# Substitutions in a minibinder against TsaE

The target was the tRNA threonylcarbamoyladenosine biosynthesis protein TsaE from a Thiotrichales bacterium.

Target sequence: MQQLGATLALAIPKDKVTVIFLHGDLGAGKTTLVQGFIKALGYTGNVTSPTYNLVTEYPSLTPAVYHFDLYRLNSPEELEFMGIRDYFVSSSISLLEWPENGRGCLPVADIEITIAIQDISRVVNIKQL

Starting binder sequence: RRARLRRARFRRRRGRRRSVTVTVEIFEGEPTEESEREMEDALARAVGIVLNYFPMPEDMTEEDLIERVRELRREANQ

The predicted pose of the binder on its target:
């Protein structure tokens, strides 16, 4: 899963706004994919899901990276209060875990990734929009 | 069963001039030099197919992408 994240990070353009939705159940590998992505861009710190704070910012990366986890989002209105639209206006890469909880208040994803756990494997569906 | 190797397989589904979907199946297991190379190859191909909207750098081949992923993994494991 980290290798997939690293591969995406190397291939995604650095001069655009890219929005990536990550779907999958708890433990499917969403945060592991994000870890590989962010580390491949040169980040050396710990990468954990921002489940309680909704977002972790990595502004030292070029472009800046934003990691969202909307698992605990109570209503889409919380996204407006945090100013989520401001994250999508300049060159950046955003990775959103549990985007379904923000339905109606999120931009259209450029890439949607769905991770399903199968017996001895993970099936990852990657869709470009 | 016990000979299960870490690998990835992909399948492409494409509509005309529309979105592209790739499915990658990732198996957990004992890493070997061959199984790691196969997984890196499959991931690079799957990502390359999906990113036809985000083209790869002109001077980067599938082999170059795979080698960069291998390098990043070595550094992360140190």
């Amino acid at each position: 899963m980290q290798q997939l994240g690293a591969t995406l990070a190397l291939a995604i353009p650095k001069d655009k706004v890219t929005v990536i939705f990550l779907h999958g159940d708890l433990g499917a590998g969403k945060t592991t994919l994000v870890q590989g992505f962010i580390k491949a861009l040169g980040y050396t710190g710990n990468v954990t899901s921002p489940t309680y704070n909704l977002v972790t910012e990595y502004p030292s990366l070029t472009p800046a990276v934003y990691h969202f986890d909307l698992y605990r989002l109570n209503s889409p209105e919380e996204l407006e209060f945090m100013g989520i639209r401001d994250y999508f206006v300049s060159s950046s890469i955003s990775l959103l875990e549990w985007p379904e909880n923000g339905r109606g208040c999120l931009p259209v994803a450029d890439i949607e990734i769905t991770i399903a756990i199968q017996d001895i494997s993970r099936v990852v569906n990657i869709k470009q929009l | 069963r016990r000979a299960r190797l870490r690998r990835a397989r992909f399948r492409r589904r494409r509509g005309r001039r529309r979105s592209v979907t790739v499915t990658v199946e990732i198996f957990e297991g004992e890493p070997t030099e061959e199984s790691e190379r196969e997984m890196e190859d499959a991931l690079a191909r799957a990502v390359g197919i999906v990113l036809n909207y985000f083209p790869m750098p002109e001077d980067m081949t599938e082999e170059d992408l795979i080698e960069r992923v291998r390098e990043l993994r070595r550094e992360a494991n140190q």

All structures and binding outcomes described here were computed, and none was measured in an experiment.

## Candidate 1: L43N and F54M

Together, L43N and F54M in the binder's first helix were predicted to be neutral. The starting design could not be placed reliably on the target. In the candidate, N43 hydrogen-bonded to target Q3 and lay against L4 and T7 in the same target helix, while M54 found no lasting partner. The starting design remained the incumbent.

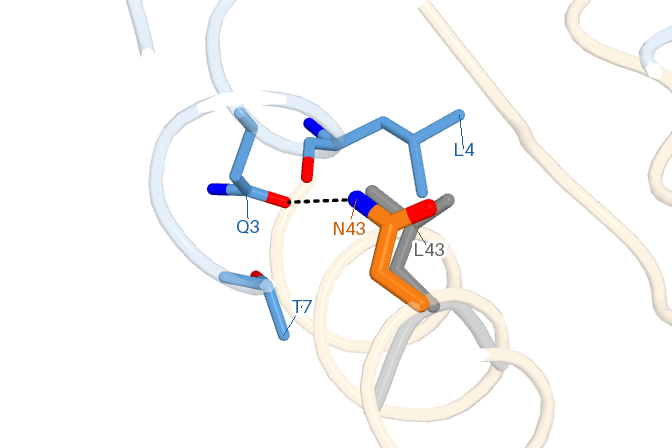
L43N beside target Q3, L4 and T7, with the old side chain in gray, the new one in orange and target residues in blue. Throughout, dashed lines are the polar contacts of just the one model drawn; only those that persist from model to model count as bonds in the text.

## Candidate 2: V24M

V24M, in the binder's second strand, was also predicted to be neutral and was not kept. M24 formed a main-chain hydrogen bond with target V124. Such pairing between strands does not require methionine, which may explain why the longer side chain brought no benefit.

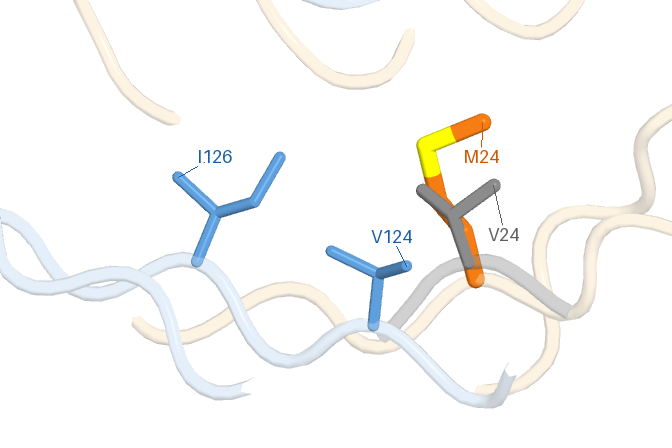
V24M with target V124 and I126.

## Candidate 3: E40G

The prediction for E40G in the first helix was that it would be harmless but no improvement. G40 only grazed target Q3, and glycine has no side chain with which to extend that contact. The incumbent was unchanged.

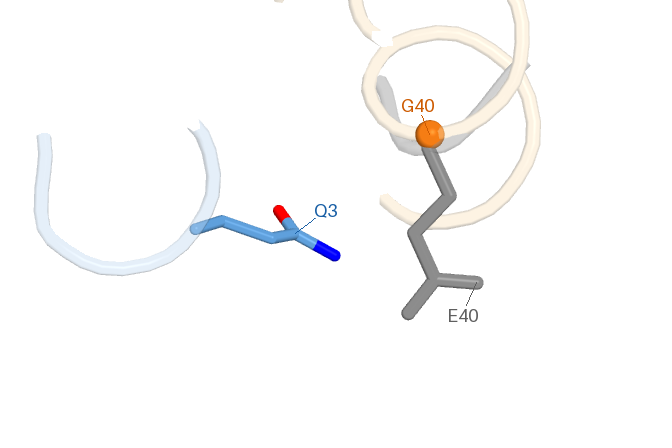
E40G near target Q3.

## Candidate 4: L72E

L72E, which put a charge in place of a hydrophobic residue in the second helix, was predicted to make no difference and was dropped. Neither design had a dependable placement on the target, so the comparison said little about what this position needed.

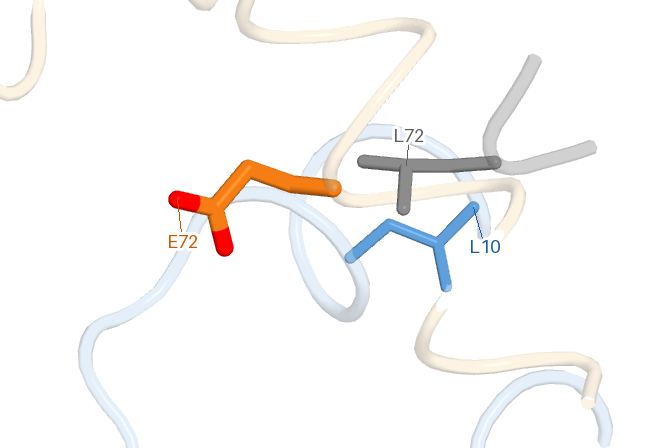
L72E near target L10, with the old binder superimposed on the new pose.

## Candidate 5: L43R and P55M

Combining L43R and P55M in the first helix was predicted to be harmful. The binding arrangement was uncertain both before and after, so no contact explained the decline, and neither substitution could be singled out. Both were discarded.

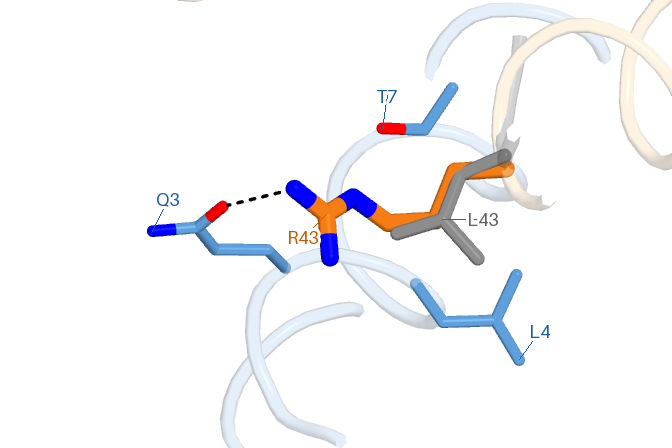
L43R with target Q3, L4 and T7.

## Candidate 6: E25D and R73T

E25D in the second strand and R73T in the second helix were jointly predicted to be neutral. Both shortened a side chain, and the binder still lacked a well-defined position on the target. The starting design stayed in place.

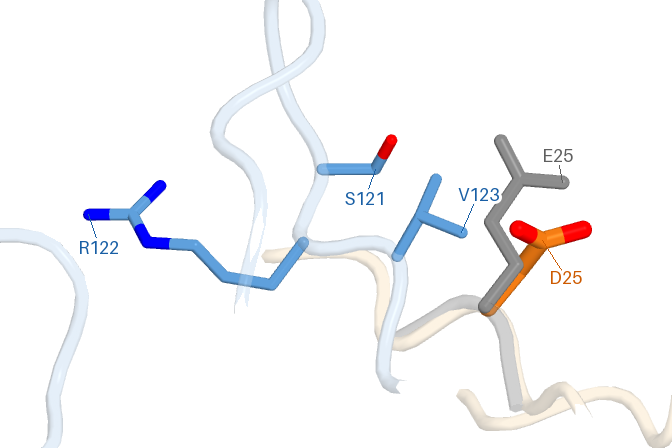
E25D with target S121, R122 and V123.

## Candidate 7: F54K and R73M

F54K in the first helix, paired with R73M in the second, was predicted to be helpful. Where the incumbent had offered no reliable interface, M73 now rested against Q3 and T7 of the target helix, while K54 made no persistent contact. A flexible, uncharged methionine plausibly suited that surface, although this comparison could not separate the two substitutions. The candidate became the incumbent.

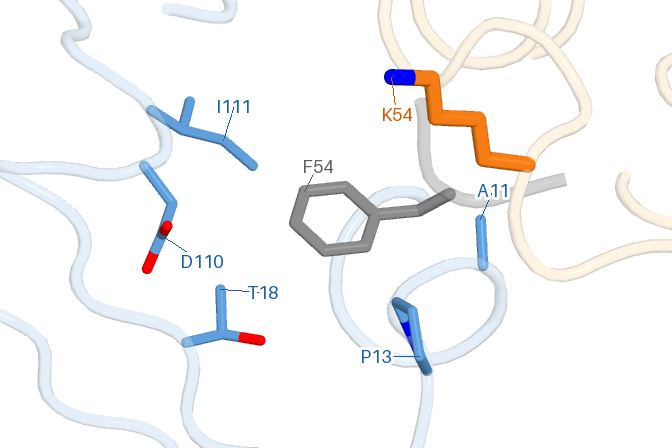
F54K with target A11, P13, T18, D110 and I111.

## Candidate 8: P55F

P55F in the first helix was predicted to be helpful and was carried forward. Neither the proline nor the phenylalanine touched the target consistently, so direct contacts did not account for the gain. Replacing proline restores a backbone NH and changes local geometry, which may have helped the binder present its helix.

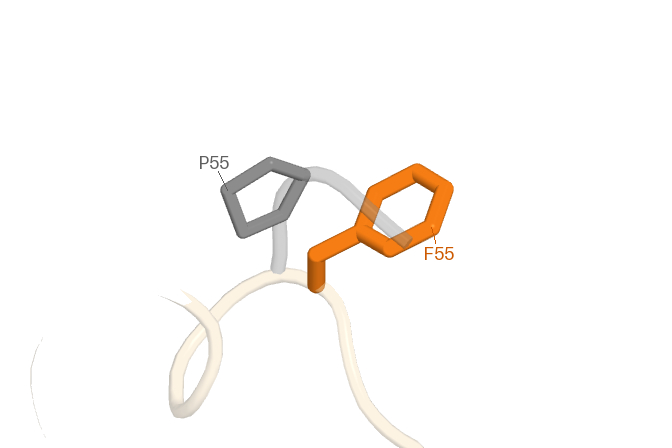
P55F, with the old binder superimposed on the new pose and no target residue close enough to be drawn.

## Candidate 9: L65F

A further helpful effect was predicted for L65F in the second helix. L65 had made no sustained contact, and F65 merely brushed target A11. Elsewhere, binder R4 gained packing against target I120, and binder V50 against target K127. The larger ring may therefore have acted indirectly, by adjusting how the binder sat. This candidate became the incumbent.

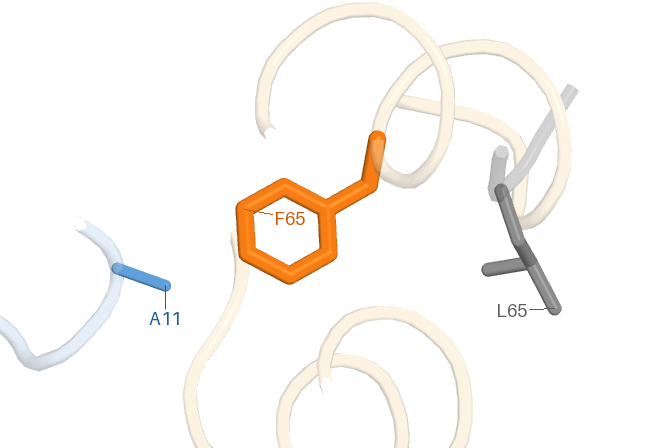
L65F near target A11.

## Candidate 10: M73R

Restoring arginine with M73R was predicted to be harmful. M73 had lain against target T7, whereas R73 reached A6, T7 and L10 and hydrogen-bonded to T7. Binder K54 also gained a salt bridge to target D110. However, binder R4, V22 and K54 lost their packing with target I120, I126 and L129, respectively.

The long, charged side chain may have gained its local contacts at the expense of the overall fit. Methionine was retained.

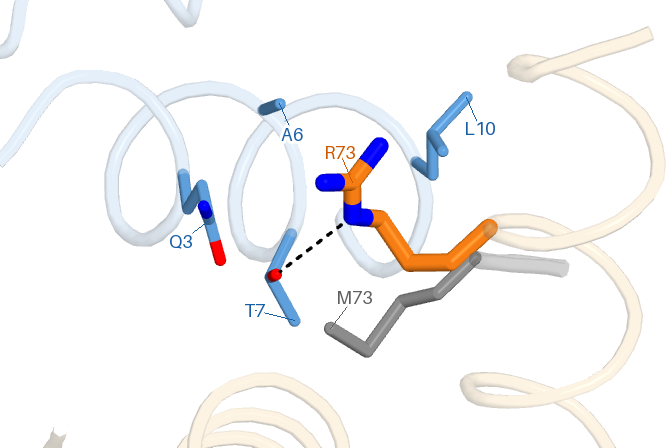
M73R with target Q3, A6, T7 and L10.

## Candidate 11: L43N

On its own, L43N was predicted to be strongly harmful and was rejected. L43 had nestled against target Q3 and L4, while N43 hydrogen-bonded to Q3 and touched L4 and T7. Binder M73 picked up target A6, but binder R4 lost target I120 and binder F55 lost target I111.

A polar amide is costly to bury, and one hydrogen bond probably could not replace leucine's hydrophobic packing. The neutral result of candidate 1 had come against an incumbent with no established interface to lose.

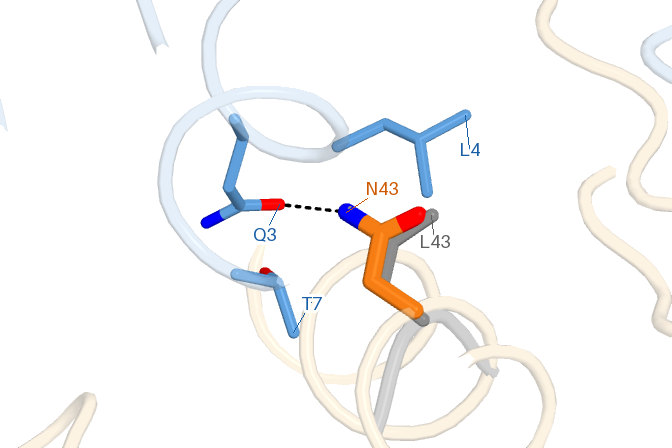
L43N with target Q3, L4 and T7.

## Candidate 12: L72N

L72N was likewise predicted to be very harmful. Packing between binder L72 and target L10 gave way to a hydrogen bond from N72 to the L10 backbone. Binder K54 formed a salt bridge with target D110, but binder V22, L51 and K54 lost their packing with target I126, I12 and L129, respectively.

The leucine pair apparently helped anchor the second helix. The earlier tolerance of L72E probably reflected a binder that had not yet settled on the target. L72 was kept.

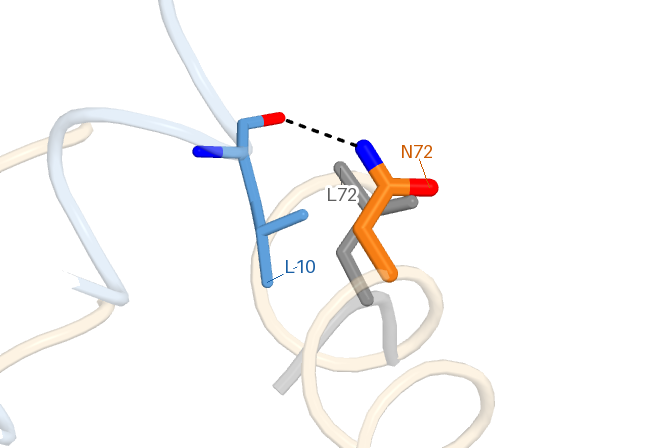
L72N beside target L10.

## Candidate 13: L51V and M56Y

L51V in the first helix and M56Y in the following loop were together predicted to be helpful. V51 kept the leucine's contacts with target A11 and I12 but no longer reached I111, which binder V50 took up. Y56 lay against target P13, whereas M56 had lacked a regular partner. Binder V20 and Y53 both gained packing on target Q128, while binder R4, V22 and V50 lost it on target I120, I126 and K127, respectively.

Aromatic rings stack well on proline, and the smaller valine may have let the helix reseat, but neither substitution was tested alone. Both entered the incumbent.

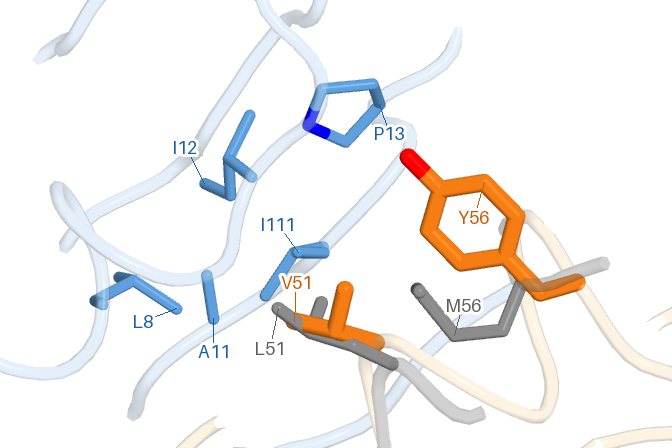
L51V and M56Y with target L8, A11, I12, P13 and I111.

## Candidate 14: R11E and D59E

The combination of R11E in the first strand and D59E in a loop was predicted to be harmful. Neither position engaged the target stably before or after, and the one gain was a salt bridge from binder E28 to target R122. The contacts left the decline unexplained, and the pair was discarded.

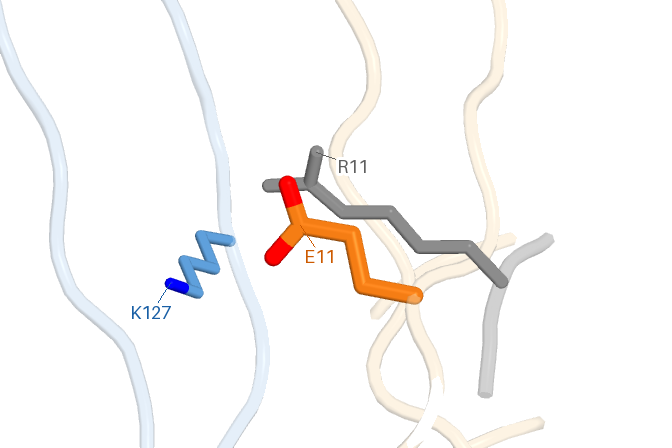
R11E near target K127.

## Candidate 15: R11E

R11E alone was again predicted to be harmful, showing that the charge reversal could set the design back without D59E. Binder R11 had no regular target partner, E11 lightly touched target K127, and binder T21 gained packing on that lysine. These additions did not explain the loss, which may have involved the binder's own fold or charge distribution. R11 stayed.

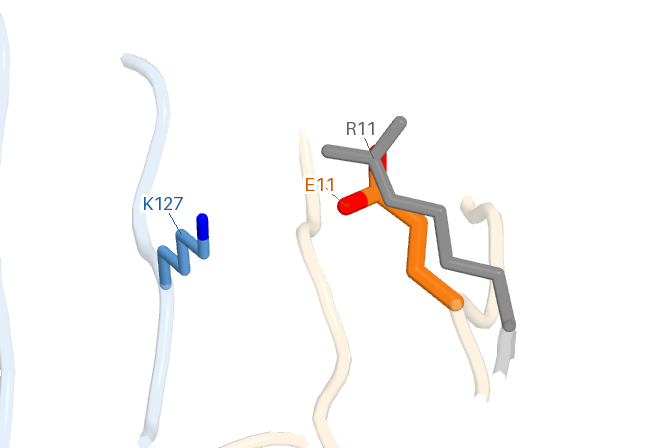
R11E beside target K127.

## Candidate 16: S19T and E58D

Two conservative substitutions, S19T in the second strand and E58D in a loop, were predicted to be harmless, without improving the design. S19 had skimmed target Q128 and L129, and T19 skimmed only Q128. Position 58 had no lasting contact in either form. Both sites appeared peripheral, and the incumbent stood.

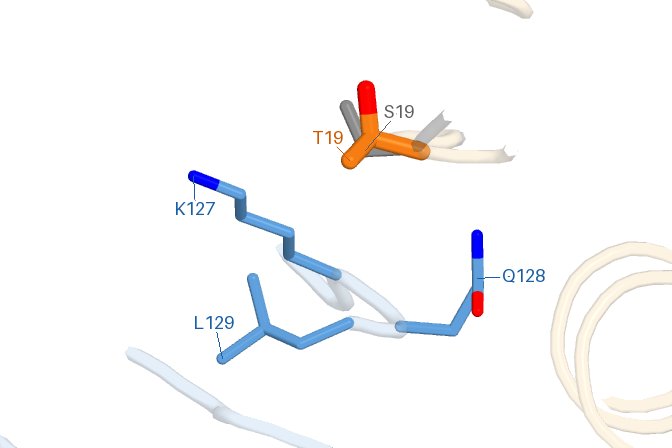
S19T with target K127, Q128 and L129.

## Candidate 17: M73F

A severely harmful effect was predicted for M73F. The contact between M73 and target T7 disappeared, and F73 found no stable replacement. Binder V51 also lost target I12, and binder F55 lost target T18. Hydrophobicity alone was apparently insufficient here, perhaps because a rigid ring could not adapt to the target helix as methionine did. The substitution was rejected.

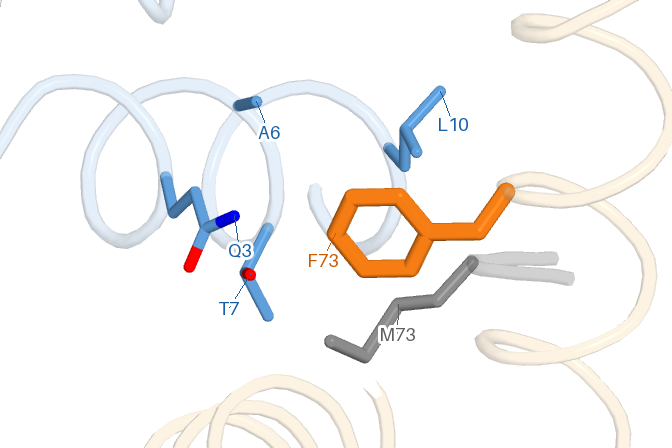
M73F with target Q3, A6, T7 and L10.

## Candidate 18: R6L and M73R

R6L in the first strand, combined with M73R, was predicted to be harmful. Binder position 6 had no consistent target contact with either residue. R73 kept methionine's packing on target T7, added a hydrogen bond to it and reached L10, while binder F65 settled against target A11.

These gains did not explain the decline. It agreed with the result for M73R alone, though the contribution of R6L remained unknown. Neither substitution was kept.

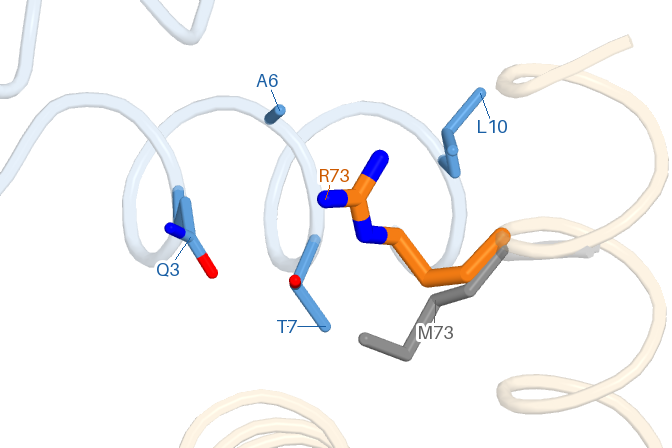
M73R with target Q3, A6, T7 and L10.

## Final design and target preferences

The best design overall was candidate 13, carrying L51V, F54K, P55F, M56Y, L65F and R73M. It was predicted to bind far better than the starting design, with a confidently modelled interface.

Final binder sequence: RRARLRRARFRRRRGRRRSVTVTVEIFEGEPTEESEREMEDALARAVGIVVNYKFYPEDMTEEDFIERVRELMREANQ

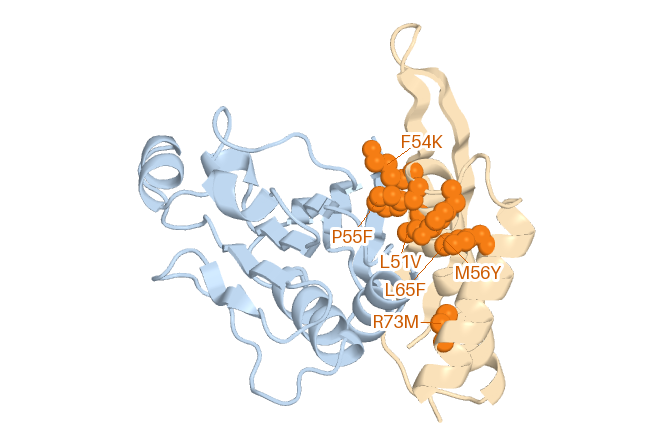
The final complex, with the target in pale blue, the binder in pale orange and side chains that differ from the start as orange spheres.

The predictions favored a binder that paired with a target strand while covering the neighboring helix. Binder V20, V22, V24 and I26 formed main-chain hydrogen bonds with target Q128, I126, V124 and R122, respectively. Alongside them, polar binder T23 and E25 hydrogen-bonded to target N125 and S121, and aromatic binder F27 lay against target I120 and S121.

On and beside the target helix, the favored side chains were aliphatic. Binder L43 met target Q3 and L4, binder V47 met target T7 and L8, and binder V51 met target A11 and I12. Binder L72 and A76 covered target L10, and flexible binder M73 fitted against target T7.

Near the end of the binder's first helix, V50 packed against target I111, I126 and Q128, and K54 supplied a positive charge for target D110. Aromatic residues completed this region, with binder Y53 on target Q128, binder F55 on target P13, K16 and T18, and binder Y56 on target P13. Many of these interface positions were never varied alone, so their residues were compatible with the model rather than shown to be optimal.

The predictions argued against asparagine in place of binder L43 or L72, arginine or phenylalanine in place of M73, and glutamate in place of R11. Above all, they favored preserving well-fitted hydrophobic packing over trading it for an extra hydrogen bond or salt bridge.